A single tryptophan stands out in the largely helical site on this target, an antibiotic biosynthesis monooxygenase from Bacteroidota. The binder is a nanobody, numbered sequentially rather than by an antibody scheme. Every structure and outcome here is a model's prediction, not an experimental result.

Target: MKKLTIVAKLKAQKGKESETRKALEALIPITLKEEGCLEYRLHVNTDNEGEFMFYENWTSHDLWQKHMNNTHLQDFVAKMDQFVDGDIDLSTWFEG

Starting binder: QVQLVESGGGLVQAGASLRLSCAASGSEEEEEEFIMGWYRQAPGKQRELVAAINNDKDSVNYADSVKGRFTISRDRAKNMVYLQMNSLKPEDTAVYYCNFFAFGKRFRFGSWGQGTQVTVSS

Co-folded model of the target and the binder:
Amino acid sequence: MKKLTIVAKLKAQKGKESETRKALEALIPITLKEEGCLEYRLHVNTDNEGEFMFYENWTSHDLWQKHMNNTHLQDFVAKMDQFVDGDIDLSTWFEG
Amino acid sequence: QVQLVESGGGLVQAGASLRLSCAASGSEEEEEEFIMGWYRQAPGKQRELVAAINNDKDSVNYADSVKGRFTISRDRAKNMVYLQMNSLKPEDTAVYYCNFFAFGKRFRFGSWGQGTQVTVSS
Repeated sequence: MKKLTIVAKLKAQKGKESETRKALEALIPITLKEEGCLEYRLHVNTDNEGEFMFYENWTSHDLWQKHMNNTHLQDFVAKMDQFVDGDIDLSTWFEG
Repeated sequence: QVQLVESGGGLVQAGASLRLSCAASGSEEEEEEFIMGWYRQAPGKQRELVAAINNDKDSVNYADSVKGRFTISRDRAKNMVYLQMNSLKPEDTAVYYCNFFAFGKRFRFGSWGQGTQVTVSS
């Protein structure tokens, strides 16, 4: 299997930083139990406490796509326009 | 850009059925992995998932509160997604929205539209 690395970045709306952080943190324990999840770590930008980044590693692209269909992730997506500013900046990587 | 238009809402009595339709236009999304979904928002509550269907794998997810009563389906030729709602309850009263989320090399999601009102009287 080819390990897949995901970098996902997002910004909280002004005044919604704590709400955004809590919503992102709630994803972690469920995601870590999913098949194929090797790593799922939340980061905060050193210059902007409202800017967040997930660093993720998955055993395969297919298992990451199954994660995207997870009910907990879909519930987050359904609500995110209420506290996230703009789009999620997502990129995928293979180890070089 | 993909635009999604919801229709099919209305006022019905408890126990009735409704079928919601979601029409997509201007889309070339068929080459991307994505999920089409129905969501709802009741007054004073947050928007929640109702049902979702993965474009490529036809896998479906339902909120617990609608399992066994609602069915999501799609018509690929017409770029339509449907929500068949049976055995409606007053608790299903909400504005219903259709949206999509694409996740290939770039995460993309649609804009929330006006929705379609479903009102279920007791």

That tryptophan, Trp64, meets the binder's Phe103 in CDR3. CDR1 and CDR2 reach the target's Gln65, Met68 and Asn69, while the framework lies along its Thr71 to Asp81. Each design swaps binder residues in the best design so far.

## Design 1: E33N

In what direction, if any, would E33N move binding?

Prediction: Neither way; it stays about level. In CDR1, Glu33 rests against the target's Gln65, and Asn33 hydrogen-bonds to it. Either polar side chain seems to suit this neighbor. The starting design stays.

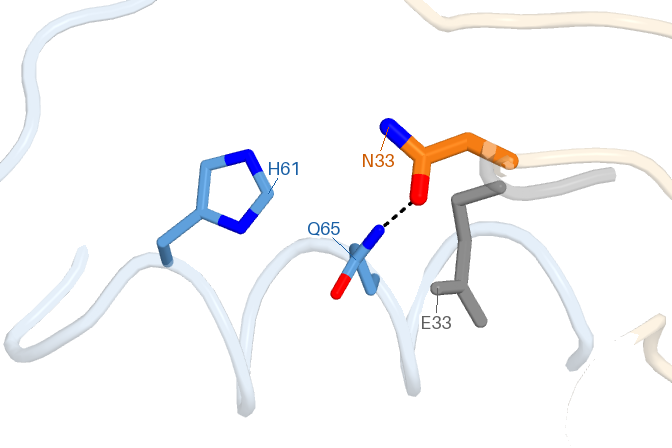
E33N beside the target's His61 and Gln65, with the old side chain gray, the new one orange and target residues blue. In every panel, a dashed line is a polar contact in that particular model; only those that persist from model to model count as bonds in the text.

## Design 2: S59A/F101S

Is the S59A/F101S variant a poorer binder than the best design so far?

Prediction: Yes, a poorer binder. Ser59 in CDR2 hydrogen-bonds to the target's Asn69, and Phe101 in CDR3 covers its Val77. The swaps remove a hydroxyl and a hydrophobic ring, and the variant cannot be placed reliably. Either loss could be responsible, and neither swap is kept.

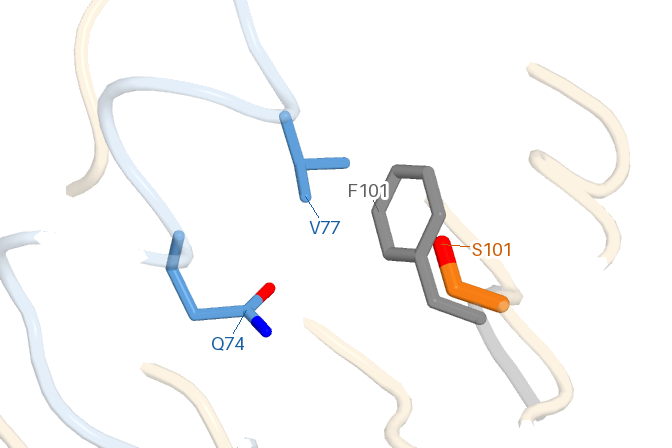
F101S near the target's Gln74 and Val77.

## Design 3: K57L

Could K57L boost affinity for the target?

Prediction: Yes, it likely does. Lys57 in CDR2 only grazes the target's Asp62 and Gln65, whereas Leu57 settles against Gln65. A compact hydrophobic group may cover that side chain better than a flexible, charged one. The binder's Trp112 stops resting on the target's Asp81, but the swap is kept.

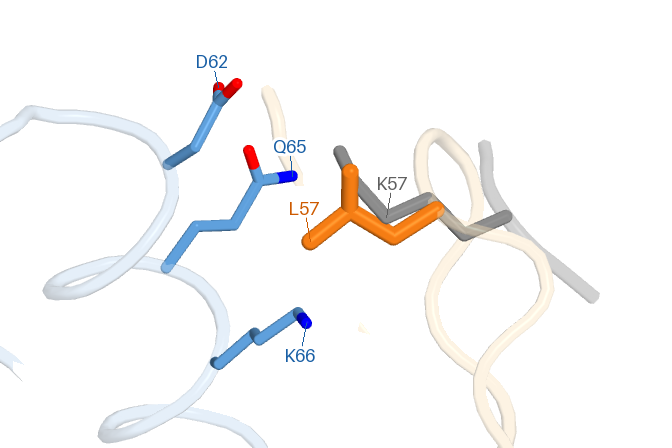
K57L with the target's Asp62, Gln65 and Lys66.

## Design 4: L57T/F103N/G104W/F107Y

Does L57T/F103N/G104W/F107Y weaken or strengthen the association?

Prediction: It weakens it greatly, and no reliable pose emerges. Beforehand, Leu57 meets the target's Gln65, Phe103 its Trp64, Gln65 and Met68, and Phe107 its Met68, Met80, Ile88 and Leu90. Adding polarity at all three could spoil hydrophobic contacts, and tryptophan may not fit where Gly104 skirts the target. No single swap can be blamed, and all are dropped.

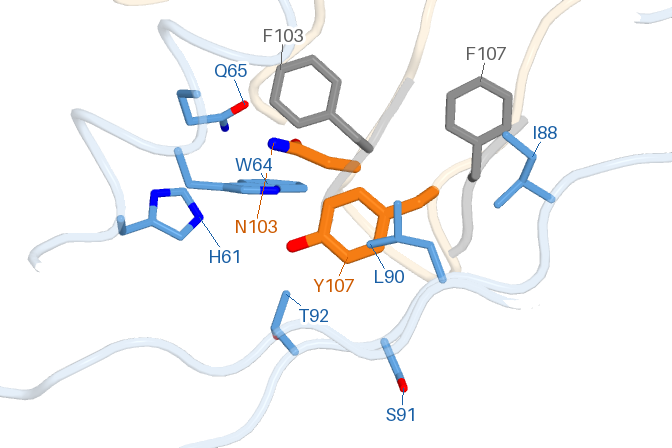
F107Y and F103N with target residues including Trp64, Gln65, Ile88 and Leu90.

## Design 5: I35Q

Does I35Q do anything to binding at all?

Prediction: Yes, it weakens it. Ile35 in CDR1 lies against the target's Met68 and Asn69. Gln35 hydrogen-bonds to Asn69 and Gln74 but leaves Met68, and the binder's Phe101 loses touch with Gln74. The new bonds apparently do not repay the lost fit, so Ile35 stays.

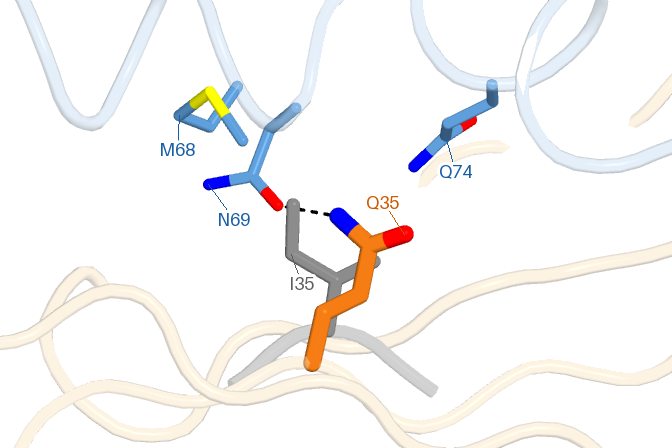
I35Q among the target's Met68, Asn69 and Gln74.

## Design 6: N61S

Which way, if any, would N61S move binding?

Prediction: Upward. Asn61, by CDR2, hydrogen-bonds to the backbone of the target's Asn69 and leans on its Thr71. Ser61 keeps that bond, adds another to Asn69 and nestles against it, suggesting that a shorter polar group fits better. The framework's Gln46 and Arg47 also gain hydrogen bonds to the target's Gln82 and Lys79. Ser61 is carried forward.

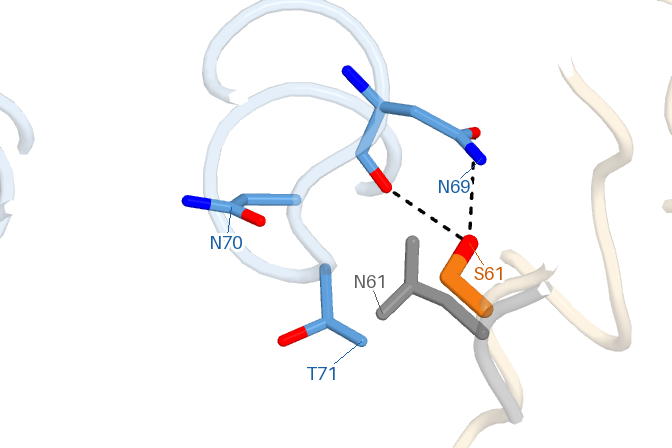
N61S beside the target's Asn69, Asn70 and Thr71.

## Design 7: G110S

Does G110S make a poorer binder than the best design so far?

Prediction: Yes, a much poorer one. Neither residue at this CDR3 position holds a lasting target contact, yet both new framework bonds vanish and the binder's Phe107 leaves the target's Met68. Glycine may permit a loop shape that serine disfavors, and it stays.

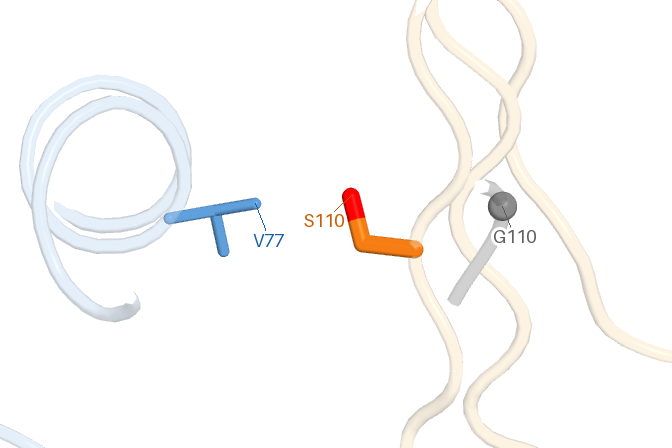
G110S near the target's Val77.

## Design 8: R108F

Could R108F raise affinity?

Prediction: No, it likely lowers it sharply. Arg108 in CDR3 has no stable target partner, and Phe108 merely brushes the target's Asp87. The binder's Arg47 and Ser61 each lose a hydrogen bond, but the contacts do not explain why. The swap is dropped.

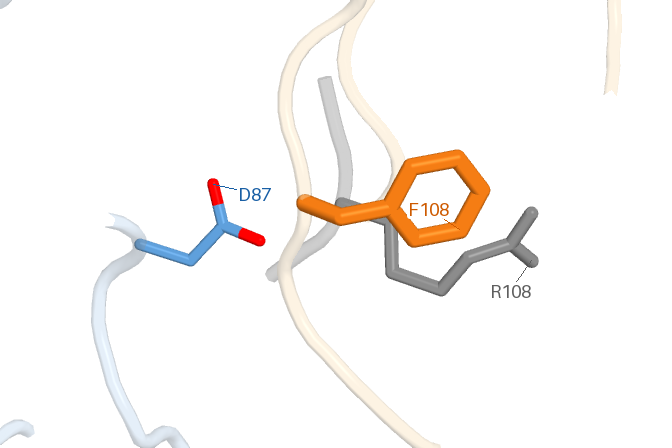
R108F near the target's Asp87.

## Design 9: S61G

Does S61G loosen or tighten the association?

Prediction: It loosens it greatly. Gly61 gives up both hydrogen bonds to the target's Asn69 and only skims its Thr71. The binder's Asn54 and Ser59 pick up Asn69 contacts, apparently too little to compensate. Asparagine and serine both reach the Asn69 backbone, which probably matters here. Ser61 stays.

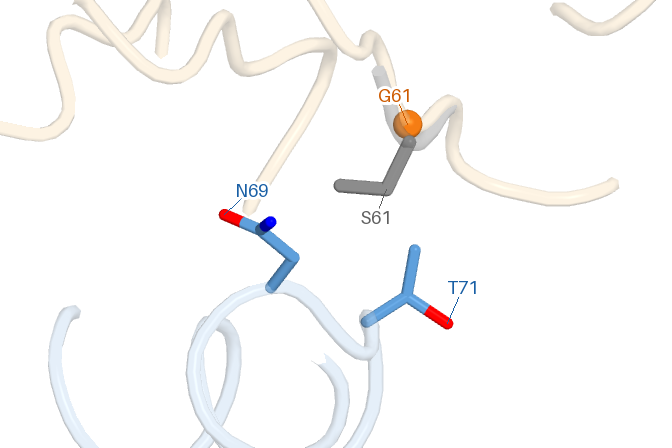
S61G with the target's Asn69 and Thr71.

## Design 10: I35M

Does I35M affect binding at all?

Prediction: Yes, it weakens it severely. Met35 touches the target's Asn69 and Gln74 but, like glutamine, abandons Met68. Hydrophobicity alone therefore seems insufficient, and isoleucine's branched shape may be what fits. Ile35 stays.

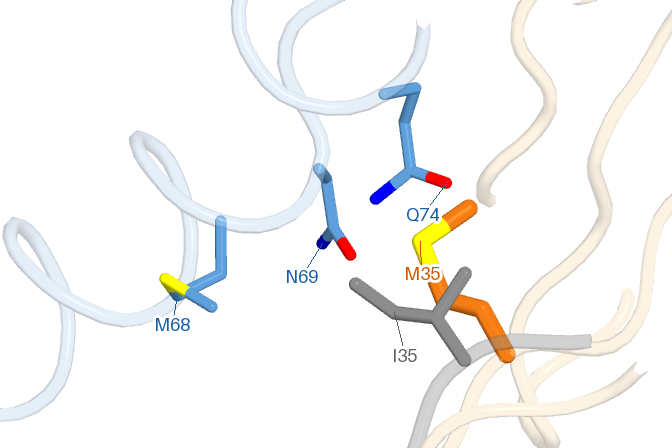
I35M among the target's Met68, Asn69 and Gln74.

## Design 11: F103L

In what direction, if any, would F103L shift binding?

Prediction: It stays about where it is. Leu103 keeps the target's Trp64 and Met68 while releasing Gln65, so this hydrophobic patch seems not to need an aromatic ring. Elsewhere, the binder's Leu49 and Asn54 gain contacts and Ser61 loses some. The best design so far is unchanged.

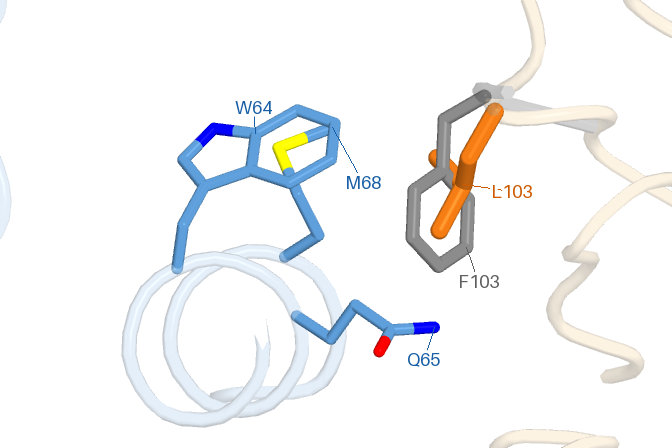
F103L against the target's Trp64, Gln65 and Met68.

## Design 12: E33L/R108F

Is the E33L/R108F variant a poorer binder than the best design so far?

Prediction: Yes, far poorer. Glu33 here hydrogen-bonds to the target's His61 and touches its Gln65, while neither Leu33 nor Phe108 finds a lasting partner. The binder's Phe103 also slips off Gln65 and Met68. R108F is already costly alone, so the leucine's share is unclear. Both are dropped.

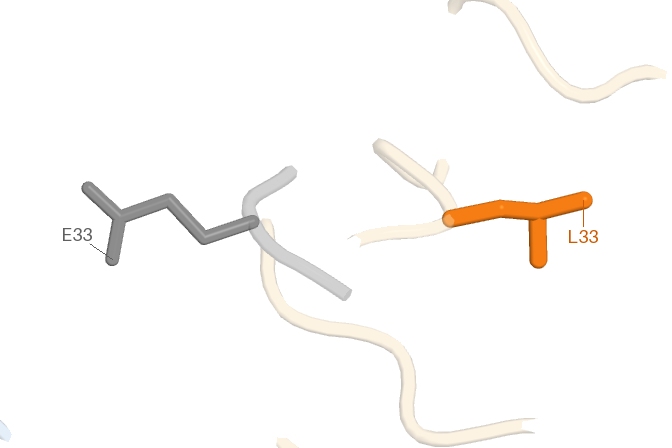
E33L, with the old binder laid onto the new pose and no target residue close enough to draw.

## Design 13: A52L

Could A52L boost affinity?

Prediction: No, it likely cuts it sharply. Ala52 in CDR2 sits just at the edge of the target's Asn69 and Gln74. Leu52 presses against Gln74, but the binder's Ser61 loses both bonds to Asn69 and Ile35 leaves the target's Met68. The extra bulk probably pushes these partners apart. Ala52 stays.

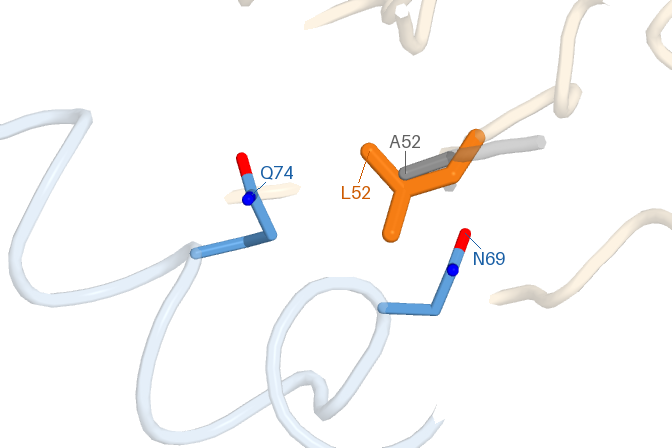
A52L beside the target's Asn69 and Gln74.

## Design 14: E30G/N54L/F103L/F109R

Does E30G/N54L/F103L/F109R weaken or strengthen the association?

Prediction: It strengthens it. In CDR2, Leu54 lies across the target's Gln65, Lys66 and Asn69, where asparagine makes only glancing contact. In CDR3, Arg109 replaces a loosely engaged phenylalanine, meeting the target's Met80, hydrogen-bonding to its Gly86 backbone and forming a salt bridge with its Asp87.

Leu103 again covers the target's Trp64 and Met68, and position 30 in CDR1 stays out of contact. Since F103L is neutral alone, the gain plausibly comes from the others, but none is isolated. All four are carried forward.

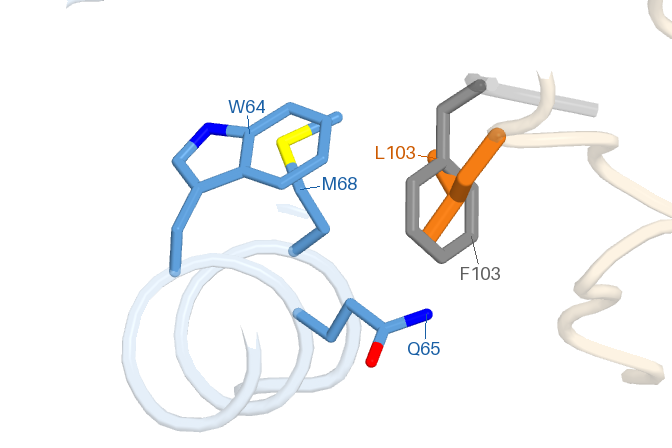
F103L with the target's Trp64, Gln65 and Met68.

## Design 15: F101A

Does F101A do anything to binding?

Prediction: Yes, it weakens it. Ala101 no longer reaches the target's Val77, and the binder's Arg109 loses its bonds to the target's Gly86 and Asp87. The ring probably both covers Val77 and steadies CDR3, which would also fit the earlier serine variant. Phe101 stays.

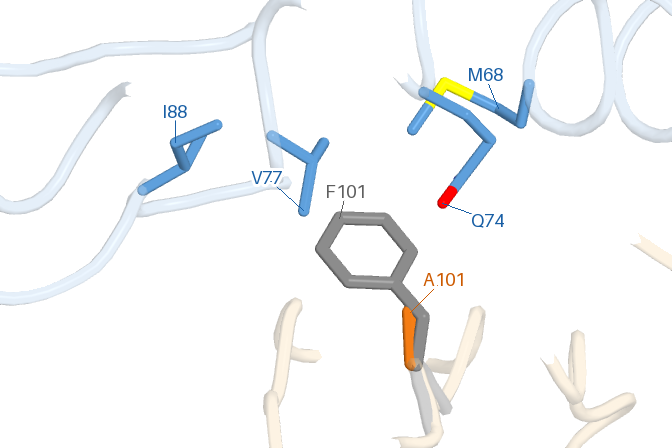
F101A amid the target's Met68, Gln74, Val77 and Ile88.

## Design 16: I53A/R109M

Which way, if any, would I53A/R109M move binding?

Prediction: Upward. Met109 gives up arginine's contacts, salt bridge included, and only brushes the target's Val77. Ala53 in CDR2, like isoleucine, hardly reaches the target's Asn69, but the neighboring Ala52 gains a backbone hydrogen bond to it. CDR2 may seat better, though the contacts do not settle which swap helps. Both are kept.

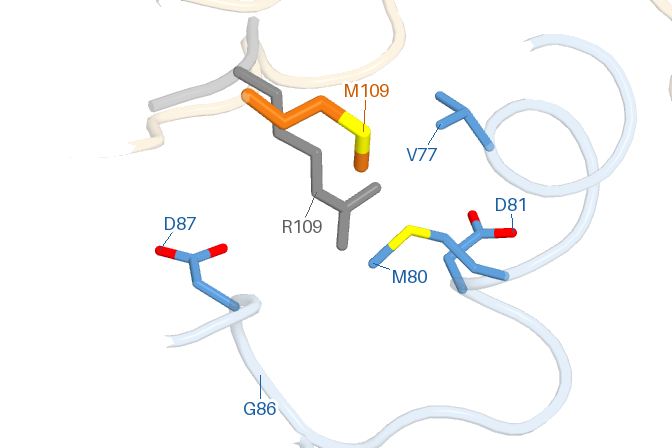
R109M near the target's Val77, Met80, Asp81, Gly86 and Asp87.

## What the target wants

Design 16 is the best overall. It carries E30G/I53A/N54L/K57L/N61S/F103L/F109M and is predicted to bind far better than the start, with a confidently modelled interface.

Final binder: QVQLVESGGGLVQAGASLRLSCAASGSEEGEEEFIMGWYRQAPGKQRELVAAALNDLDSVSYADSVKGRFTISRDRAKNMVYLQMNSLKPEDTAVYYCNFFALGKRFRMGSWGQGTQVTVSS

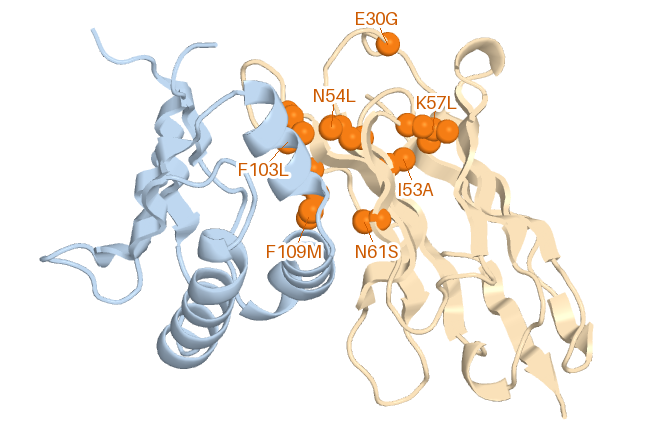
The final complex, with the target pale blue, the binder pale orange and side chains that differ from the start as orange spheres.

The predictions favor a close fit around the target's Asn69, with a small polar Ser61 bonding to its backbone, a small Ala52 alongside and a branched Ile35 reaching Met68. Near the target's Gln65, they favor leucine over lysine at 57, although that contact does not persist in the final model, and accept leucine at 54 and glutamate or asparagine at 33.

In CDR3, they favor a large hydrophobic Phe101 over the target's Val77 and either phenylalanine or leucine at 103 against its Met68. The binder's Phe107 covers the target's Ile88 and Leu90, while framework Tyr39 hydrogen-bonds to its Gln74 and Arg47 pairs with its Asp81, though none is tested alone. A salt bridge from position 109 appears dispensable.

The predictions disfavor bulk at 52, long unbranched side chains at 35, and stripping the side chain at 61 or 101. They also warn against serine at 110 and phenylalanine at 108, even though the original residues there make no lasting contact with the target.